# Design review: a minibinder for an integron gene cassette protein

The starting design was a 67-residue minibinder that laid four strands against its target, an integron gene cassette protein.

Target sequence: MGWEYVIGTQEPAVLPDMIQRLAASLTYGSMYSLKQYSEGFILERDDASWPRALEVWLEEASGLEEIADGERYIYCLFHIAGEEGRVWRQQLEGVTSQFPEIFEWFEL

Starting design: MKRYTDEEARAIAREAAERGNPPVPHMTRERKGRRYILFVVRLDGLYYYLLFDVETRRIVQVRVRPQ

Predicted complex (target, then binder):
Amino acid sequence: MGWEYVIGTQEPAVLPDMIQRLAASLTYGSMYSLKQYSEGFILERDDASWPRALEVWLEEASGLEEIADGERYIYCLFHIAGEEGRVWRQQLEGVTSQFPEIFEWFEL
Amino acid sequence: MKRYTDEEARAIAREAAERGNPPVPHMTRERKGRRYILFVVRLDGLYYYLLFDVETRRIVQVRVRPQ
């Protein structure tokens, strides 16, 4: 799996609600905690070297091939490779796949 | 969201390094045959994620996040 993904949409007004739905879709062990912000969330673990595992943020496009400049989209950064990251990606895709005509995933 | 030039991104990295927090290579990405290194820089309570293009030796993207 890659480390960076972009979720594009033709209905940007739904993005704040979609951020909440994406956060709610994740399952994770007790060593993780979720920090929520108005425009995104961070899944962290207590790790001495680097605590962040997953970041999901609402952004405005600039210089992307996949999203026209000025359009809003969801950015996903996976700091952890391996099975846990793959499960979280599948959970996030499960949410957006309920609206396949609205959302499209791109690997960066 | 503020766009950063390569010069501005390098200035952030230099200031952080002068304060004892040099850029840390965190992960590599390959996209369409090009290699990038994502550097993490800590400065003034923020993380700066600097995407470094290995071929051109330029920082092509900056993301700013809360710590």

The binder's His26, Val40, Tyr47 and Tyr49 gathered around the target's Trp50. On the binder's fourth strand, Arg63 and Arg65 paired with target glutamates, as did Arg29, Arg31 and Lys32 in and just after the first strand. All structures and effects described here came from computation, with nothing measured experimentally.

Every change refers to the binder. Each variant was built on and compared with the baseline, the best design up to that point.

## 1. Y47S/R65M

Tyr47, on the third strand, lay against the target's Trp50 and Arg52, while Arg65 formed salt bridges with the target's Glu55 and Glu59 and rested on Trp57. The pair was predicted to destabilize the complex severely, and no reliable pose emerged. Serine lacks the ring and methionine the charge, so either loss could have been responsible.

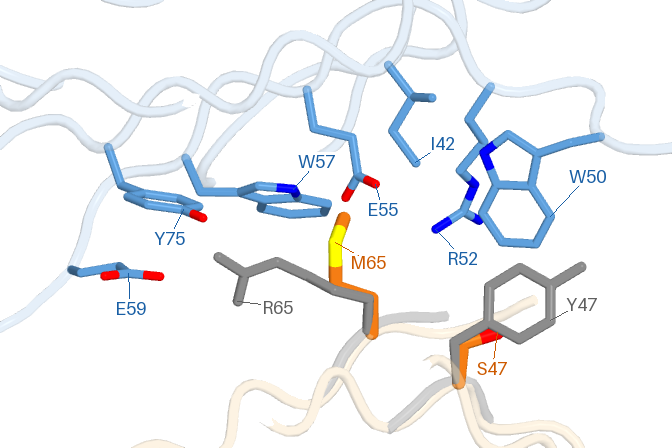
Y47S/R65M overlaid on the baseline pose near the target's Trp50, Arg52 and Glu55, with old side chains gray, new ones orange and target residues blue. Throughout, dashed lines are the polar contacts of just the one model drawn; a bond that most other predictions lack is treated as absent in the text.

## 2. Y49Q/R65M

Tyr49, also on the third strand, touched the target's Trp50, Glu55, Leu77 and His79 and hydrogen-bonded to Arg52 and Glu55. Arg65 again gave up its charge. Predicted binding was far weaker, with no dependable placement. Glutamine can form hydrogen bonds but probably could not fill the ring's space.

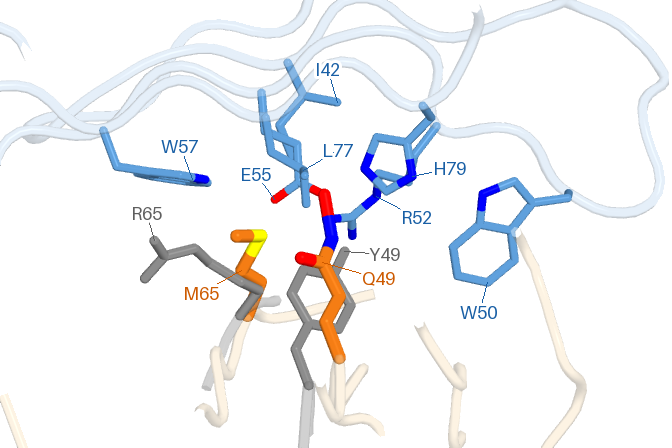
Y49Q/R65M beside the target's Trp50, Glu55, Trp57 and Leu77.

## 3. E30R/D53N

Neither Glu30 on the first strand nor Asp53 on the third had a steady target contact. The predicted effect was positive, and this variant became the baseline.

Arg30 made a backbone hydrogen bond to the target's Trp3, while Asn53 stayed out of contact. The binder's Arg29 and Leu38 now touched Trp3, and its Lys32 reached the target's Leu108, though Arg29 lost its salt bridge to Glu4. Shedding two negative charges may have suited this acidic target, but neither change was tested alone.

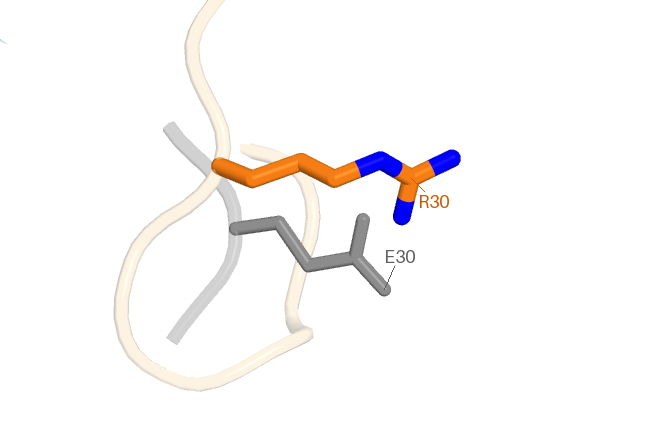
E30R, with no target residue near enough to be drawn.

## 4. R65Y/P66V

Next to the doubly salt-bridged Arg65, Pro66 sat against the target's Tyr37 and Trp57 and made a backbone hydrogen bond to Arg52. Replacing both had a strongly negative predicted effect and left the pose uncertain. Tyrosine cannot balance two glutamates, and valine may have loosened a backbone that proline held rigid.

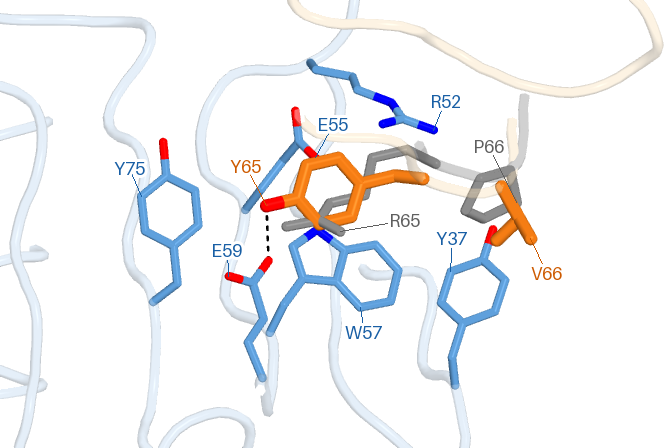
R65Y/P66V near the target's Tyr37, Glu55, Trp57 and Glu59.

## 5. M27A/R29Q

On the first strand, Met27 touched the target's Trp3 and His79, and Arg29 leaned on Trp3. Predicted binding became much weaker.

Ala27 kept only Trp3, and Gln29 touched Trp3 and Glu4. The binder's His26 gained packing against the target's His79, but Arg30's backbone bond and Lys32's contact with Leu108 disappeared. Alanine's short reach may have left this strand poorly seated, although the glutamine could have contributed.

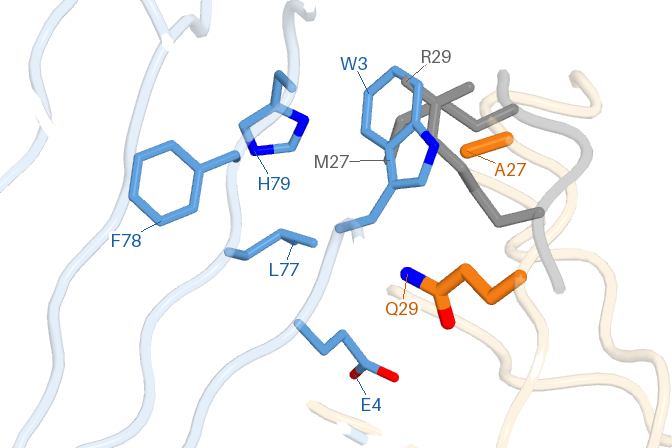
M27A/R29Q with the target's Trp3, Glu4, Leu77 and His79.

## 6. R30V/R65L

Arg30 supplied the backbone bond to the target's Trp3, and Arg65 bridged Glu55 and Glu59. These hydrophobic replacements were predicted to destabilize the complex greatly, and the binder found no convincing position. Leucine might cover the target's Trp57 but would leave the neighboring acids without their partner.

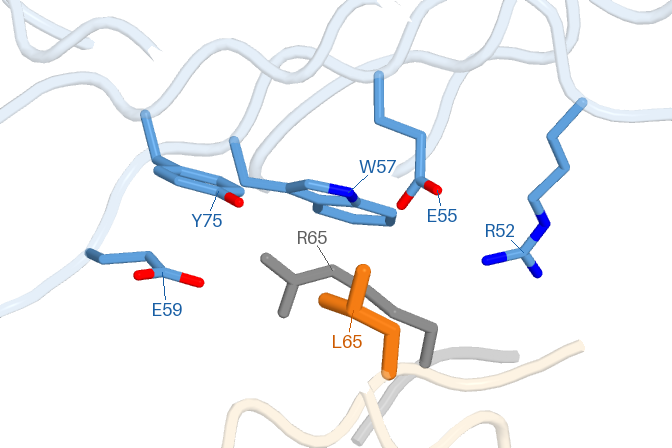
R65L among the target's Glu55, Trp57 and Glu59.

## 7. R30H/R65P

The same two arginines, contacting the target's Trp3 and its Glu55/Glu59 pair, became histidine and proline. Again the predicted effect was large and negative, without a trustworthy pose. Besides removing a charge, proline takes away a backbone NH and could have distorted the fourth strand.

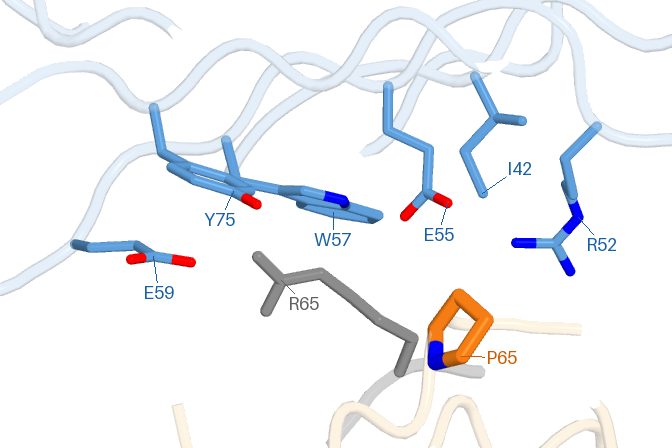
R65P near the target's Arg52, Glu55, Trp57 and Glu59.

## 8. R29I/Y47Q

Arg29 rested on the target's Trp3, and Tyr47 on Trp50 and Arg52. The variant's predicted binding was far weaker, and its pose was unresolved. As in variant 1, losing the ring at position 47 was a plausible cause, but the isoleucine's effect could not be separated from it.

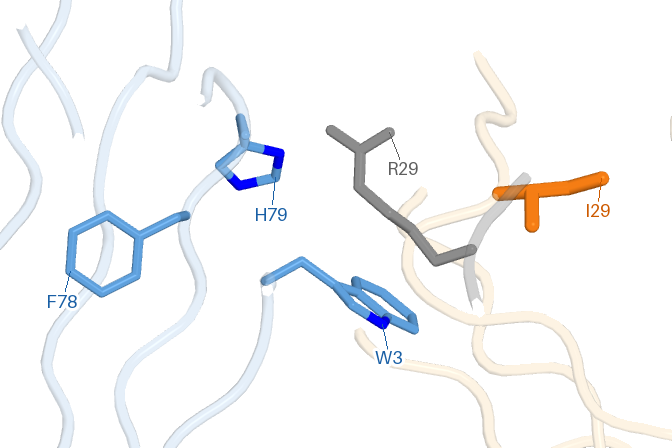
R29I overlaid on the baseline pose near the target's Trp3, Phe78 and His79.

## 9. K32Y/R65Y

Lys32, in a loop, paired with the target's Glu65 and Glu66 and touched Leu108, while Arg65 paired with Glu55 and Glu59. Two tyrosines here were predicted to be heavily destabilizing, and no reliable complex formed in the model. Removing positive charge from two acidic patches at once was the likely reason.

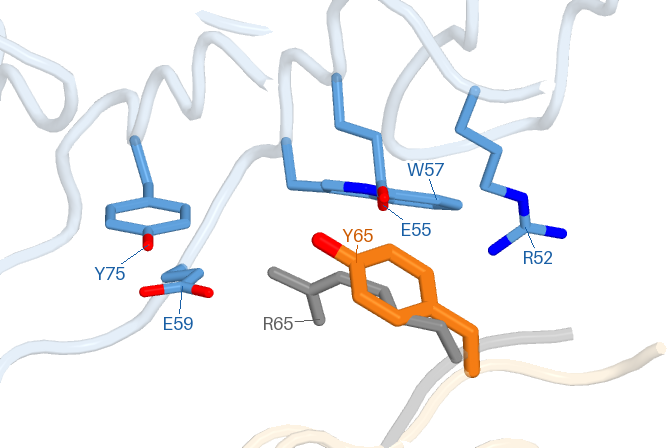
R65Y overlaid on the baseline pose beside the target's Glu55, Trp57 and Glu59.

## 10. H26W/Y49D

His26, on the first strand, hydrogen-bonded to the target's Trp50 and His79. Tyr49 touched Trp50 and Leu77 and bonded to Arg52 and Glu55. The predicted effect was sharply negative, with no settled pose. Tryptophan may have crowded the site, and aspartate would have put a negative charge near the target's Glu55.

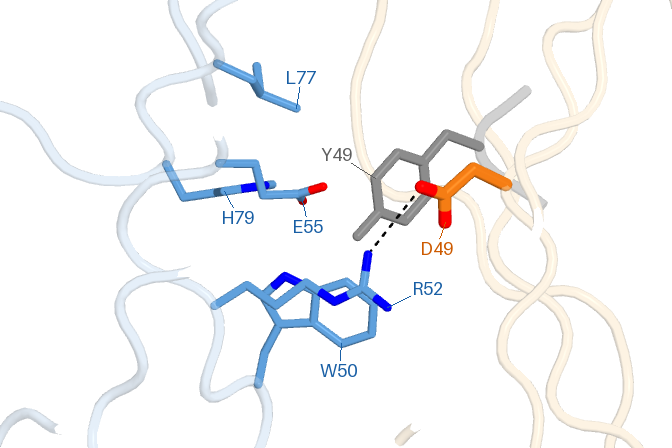
Y49D facing the target's Trp50, Arg52, Glu55 and Leu77.

## 11. R3D/R29I

Arg3, in the N-terminal loop, touched and hydrogen-bonded to the target's Ser62 and formed a salt bridge with Asp69. Arg29 lay on the target's Trp3. Together the changes were predicted to stabilize the complex substantially, and both entered the baseline.

Asp3 kept the bond to Ser62, and Ile29 settled against the target's Gly2 and Glu4. The binder's Met27 moved from Trp3 to Gly2, Thr28 formed a backbone-to-backbone hydrogen bond with Gly2, and Lys32 bonded to the backbone of the target's Glu107. Arg30's bond to Trp3 and Lys32's salt bridge to Glu65 were lost.

Isoleucine favors strand geometry and may have helped align the first strand with the target's N-terminus, though Asp3 could share the credit. Its presence here also pointed to Y47Q as the likelier problem in variant 8.

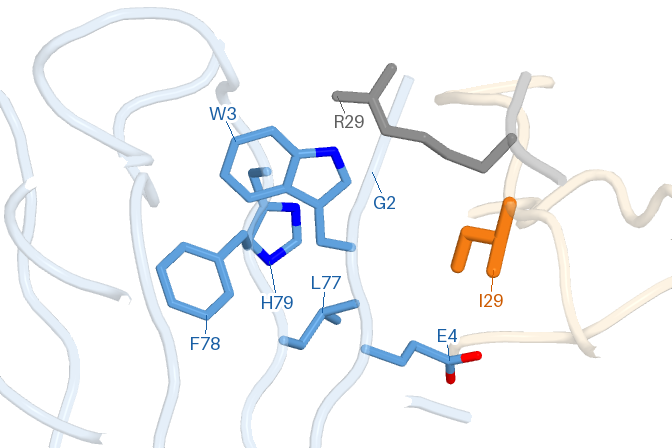
R29I beside the target's Gly2, Trp3 and Glu4.

## 12. R31A/Y47M

Arg31, on the first strand, now formed a salt bridge with the target's Glu4 and touched Leu108. Tyr47 still covered Trp50 and Arg52. Predicted binding weakened drastically, and the placement became unreliable. Alanine cannot make the salt bridge, and flexible methionine may have been a poor substitute for a flat ring.

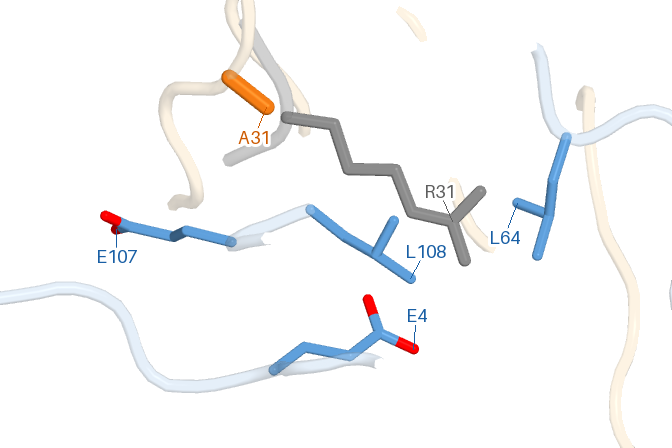
R31A near the target's Glu4, Leu64, Glu107 and Leu108.

## 13. M1V/R30E

The binder's Met1 touched the target's Glu59, and Arg30 touched the target's own Met1. The predicted effect was essentially neutral, so the baseline stood.

Val1 only grazed the target's Glu60, and Glu30 brushed its Met1 and Leu108. Both positions appeared peripheral in this baseline. Tolerance of a charge reversal at position 30 also suggested that losing Arg65 had driven the results of variants 6 and 7.

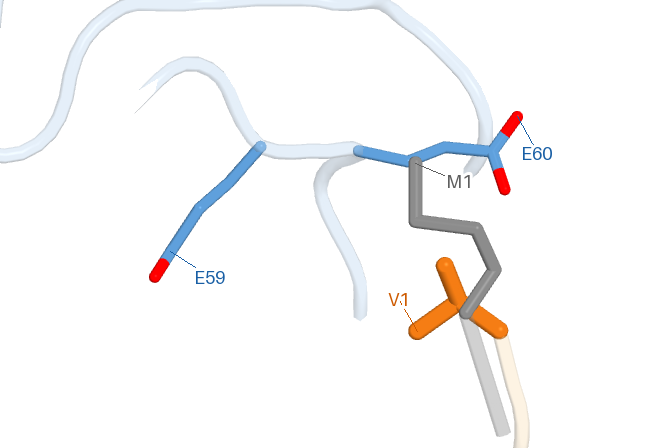
M1V near the target's Glu59 and Glu60.

## 14. D3R/N53D

This variant restored two starting residues. Asp3 had hydrogen-bonded to the target's Ser62, and Asn53 had no lasting contact. Predicted binding was weaker.

Arg3 bonded to and touched Ser62, and Asp53 remained out of contact. Farther away, the binder's Met27 left the target's Gly2 and Leu77 for Trp3, and Thr28 lost its backbone bond to Gly2. Ile29 alone was evidently not enough to hold that arrangement. The local contacts did not explain the shift or show which reversal mattered.

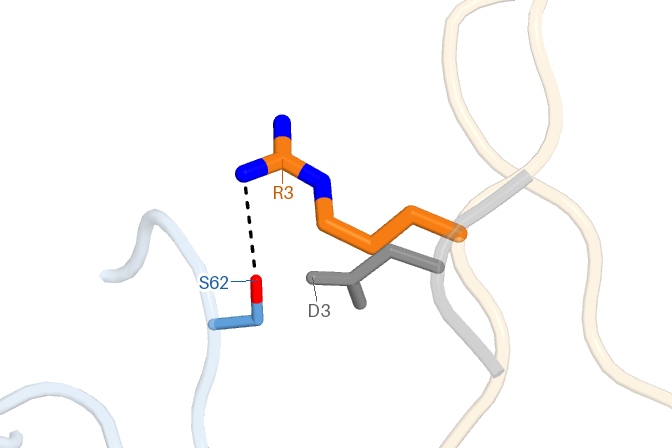
D3R next to the target's Ser62.

## 15. R30L/Y49K

Arg30 touched only the target's Met1, whereas Tyr49 contacted Trp50, Arg52, Glu55, Leu77 and His79. The pair was predicted to destabilize the complex markedly.

The binder shifted. Lys49 kept just a salt bridge to the target's Glu55, and Leu30 moved onto Trp50, Leu77 and His79. The binder's Arg31 and Arg35 found new partners, but His26 lost Trp50 and Asp3 lost Ser62. A complementary charge apparently could not replace tyrosine's combination of packing and hydrogen bonding.

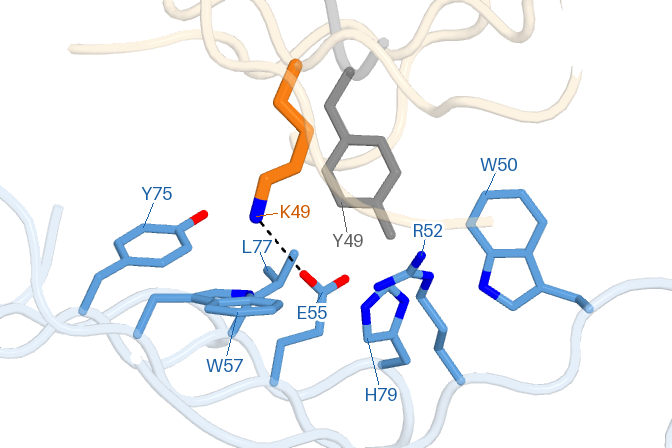
Y49K among the target's Trp50, Glu55, Leu77 and His79.

## 16. H26F/R65P

His26 hydrogen-bonded to the target's Trp50 and His79, and Arg65 held Glu55 and Glu59 while resting on Trp57. The predicted effect was strongly negative.

Phe26 merely touched His79, and Pro65 retained only Trp57. The binder's Tyr47 and Tyr49 also lost contacts with the target's Arg52, and Lys32 lost its bond to Glu107. New packing by the binder's Leu38, Arg63 and Pro66 seemingly could not make up for the missing polar interactions.

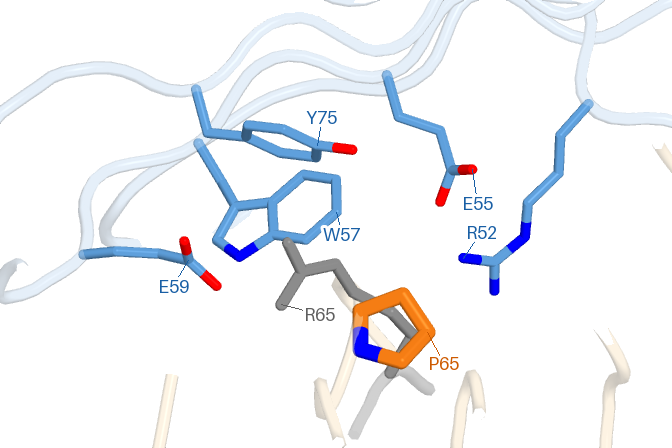
R65P beside the target's Glu55, Trp57 and Glu59.

## What this target wants from a binder

The best design was variant 11, carrying R3D/R29I/E30R/D53N. Its modelled interface was confident, and its predicted binding was much stronger than the starting design's.

Final sequence: MKDYTDEEARAIAREAAERGNPPVPHMTIRRKGRRYILFVVRLDGLYYYLLFNVETRRIVQVRVRPQ

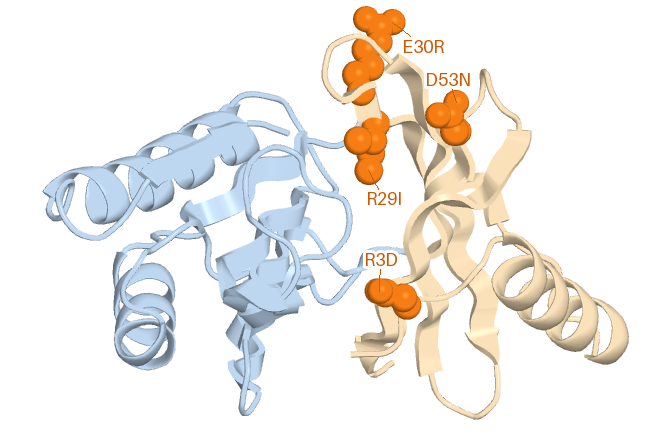
The final complex, with the target pale blue, the binder pale orange and side chains that differ from the start as orange spheres.

Every variant changed two residues, so the preferences at single positions are inferences. Around the target's Trp50 and Arg52, the predictions favor tyrosines at binder positions 47 and 49, with a hydrogen-bonding histidine at 26. They favor Arg65 between the target's Glu55 and Glu59, with Pro66 against Tyr37 and Trp57. The binder's Arg31 and Lys32 supply positive charge to the target's Glu4 and Glu66, and Arg63, never varied, does so at Glu59.

At the target's N-terminus, the predictions favor a long hydrophobic Met27, a backbone bond from Thr28, and Ile29 accompanied by Asp3 and Asn53. Binder positions 1 and 30 appear more forgiving. They argue against removing either interface tyrosine, putting a neutral residue at 65, or trading His26 for a bulkier ring, since every variant that did so had much weaker predicted binding.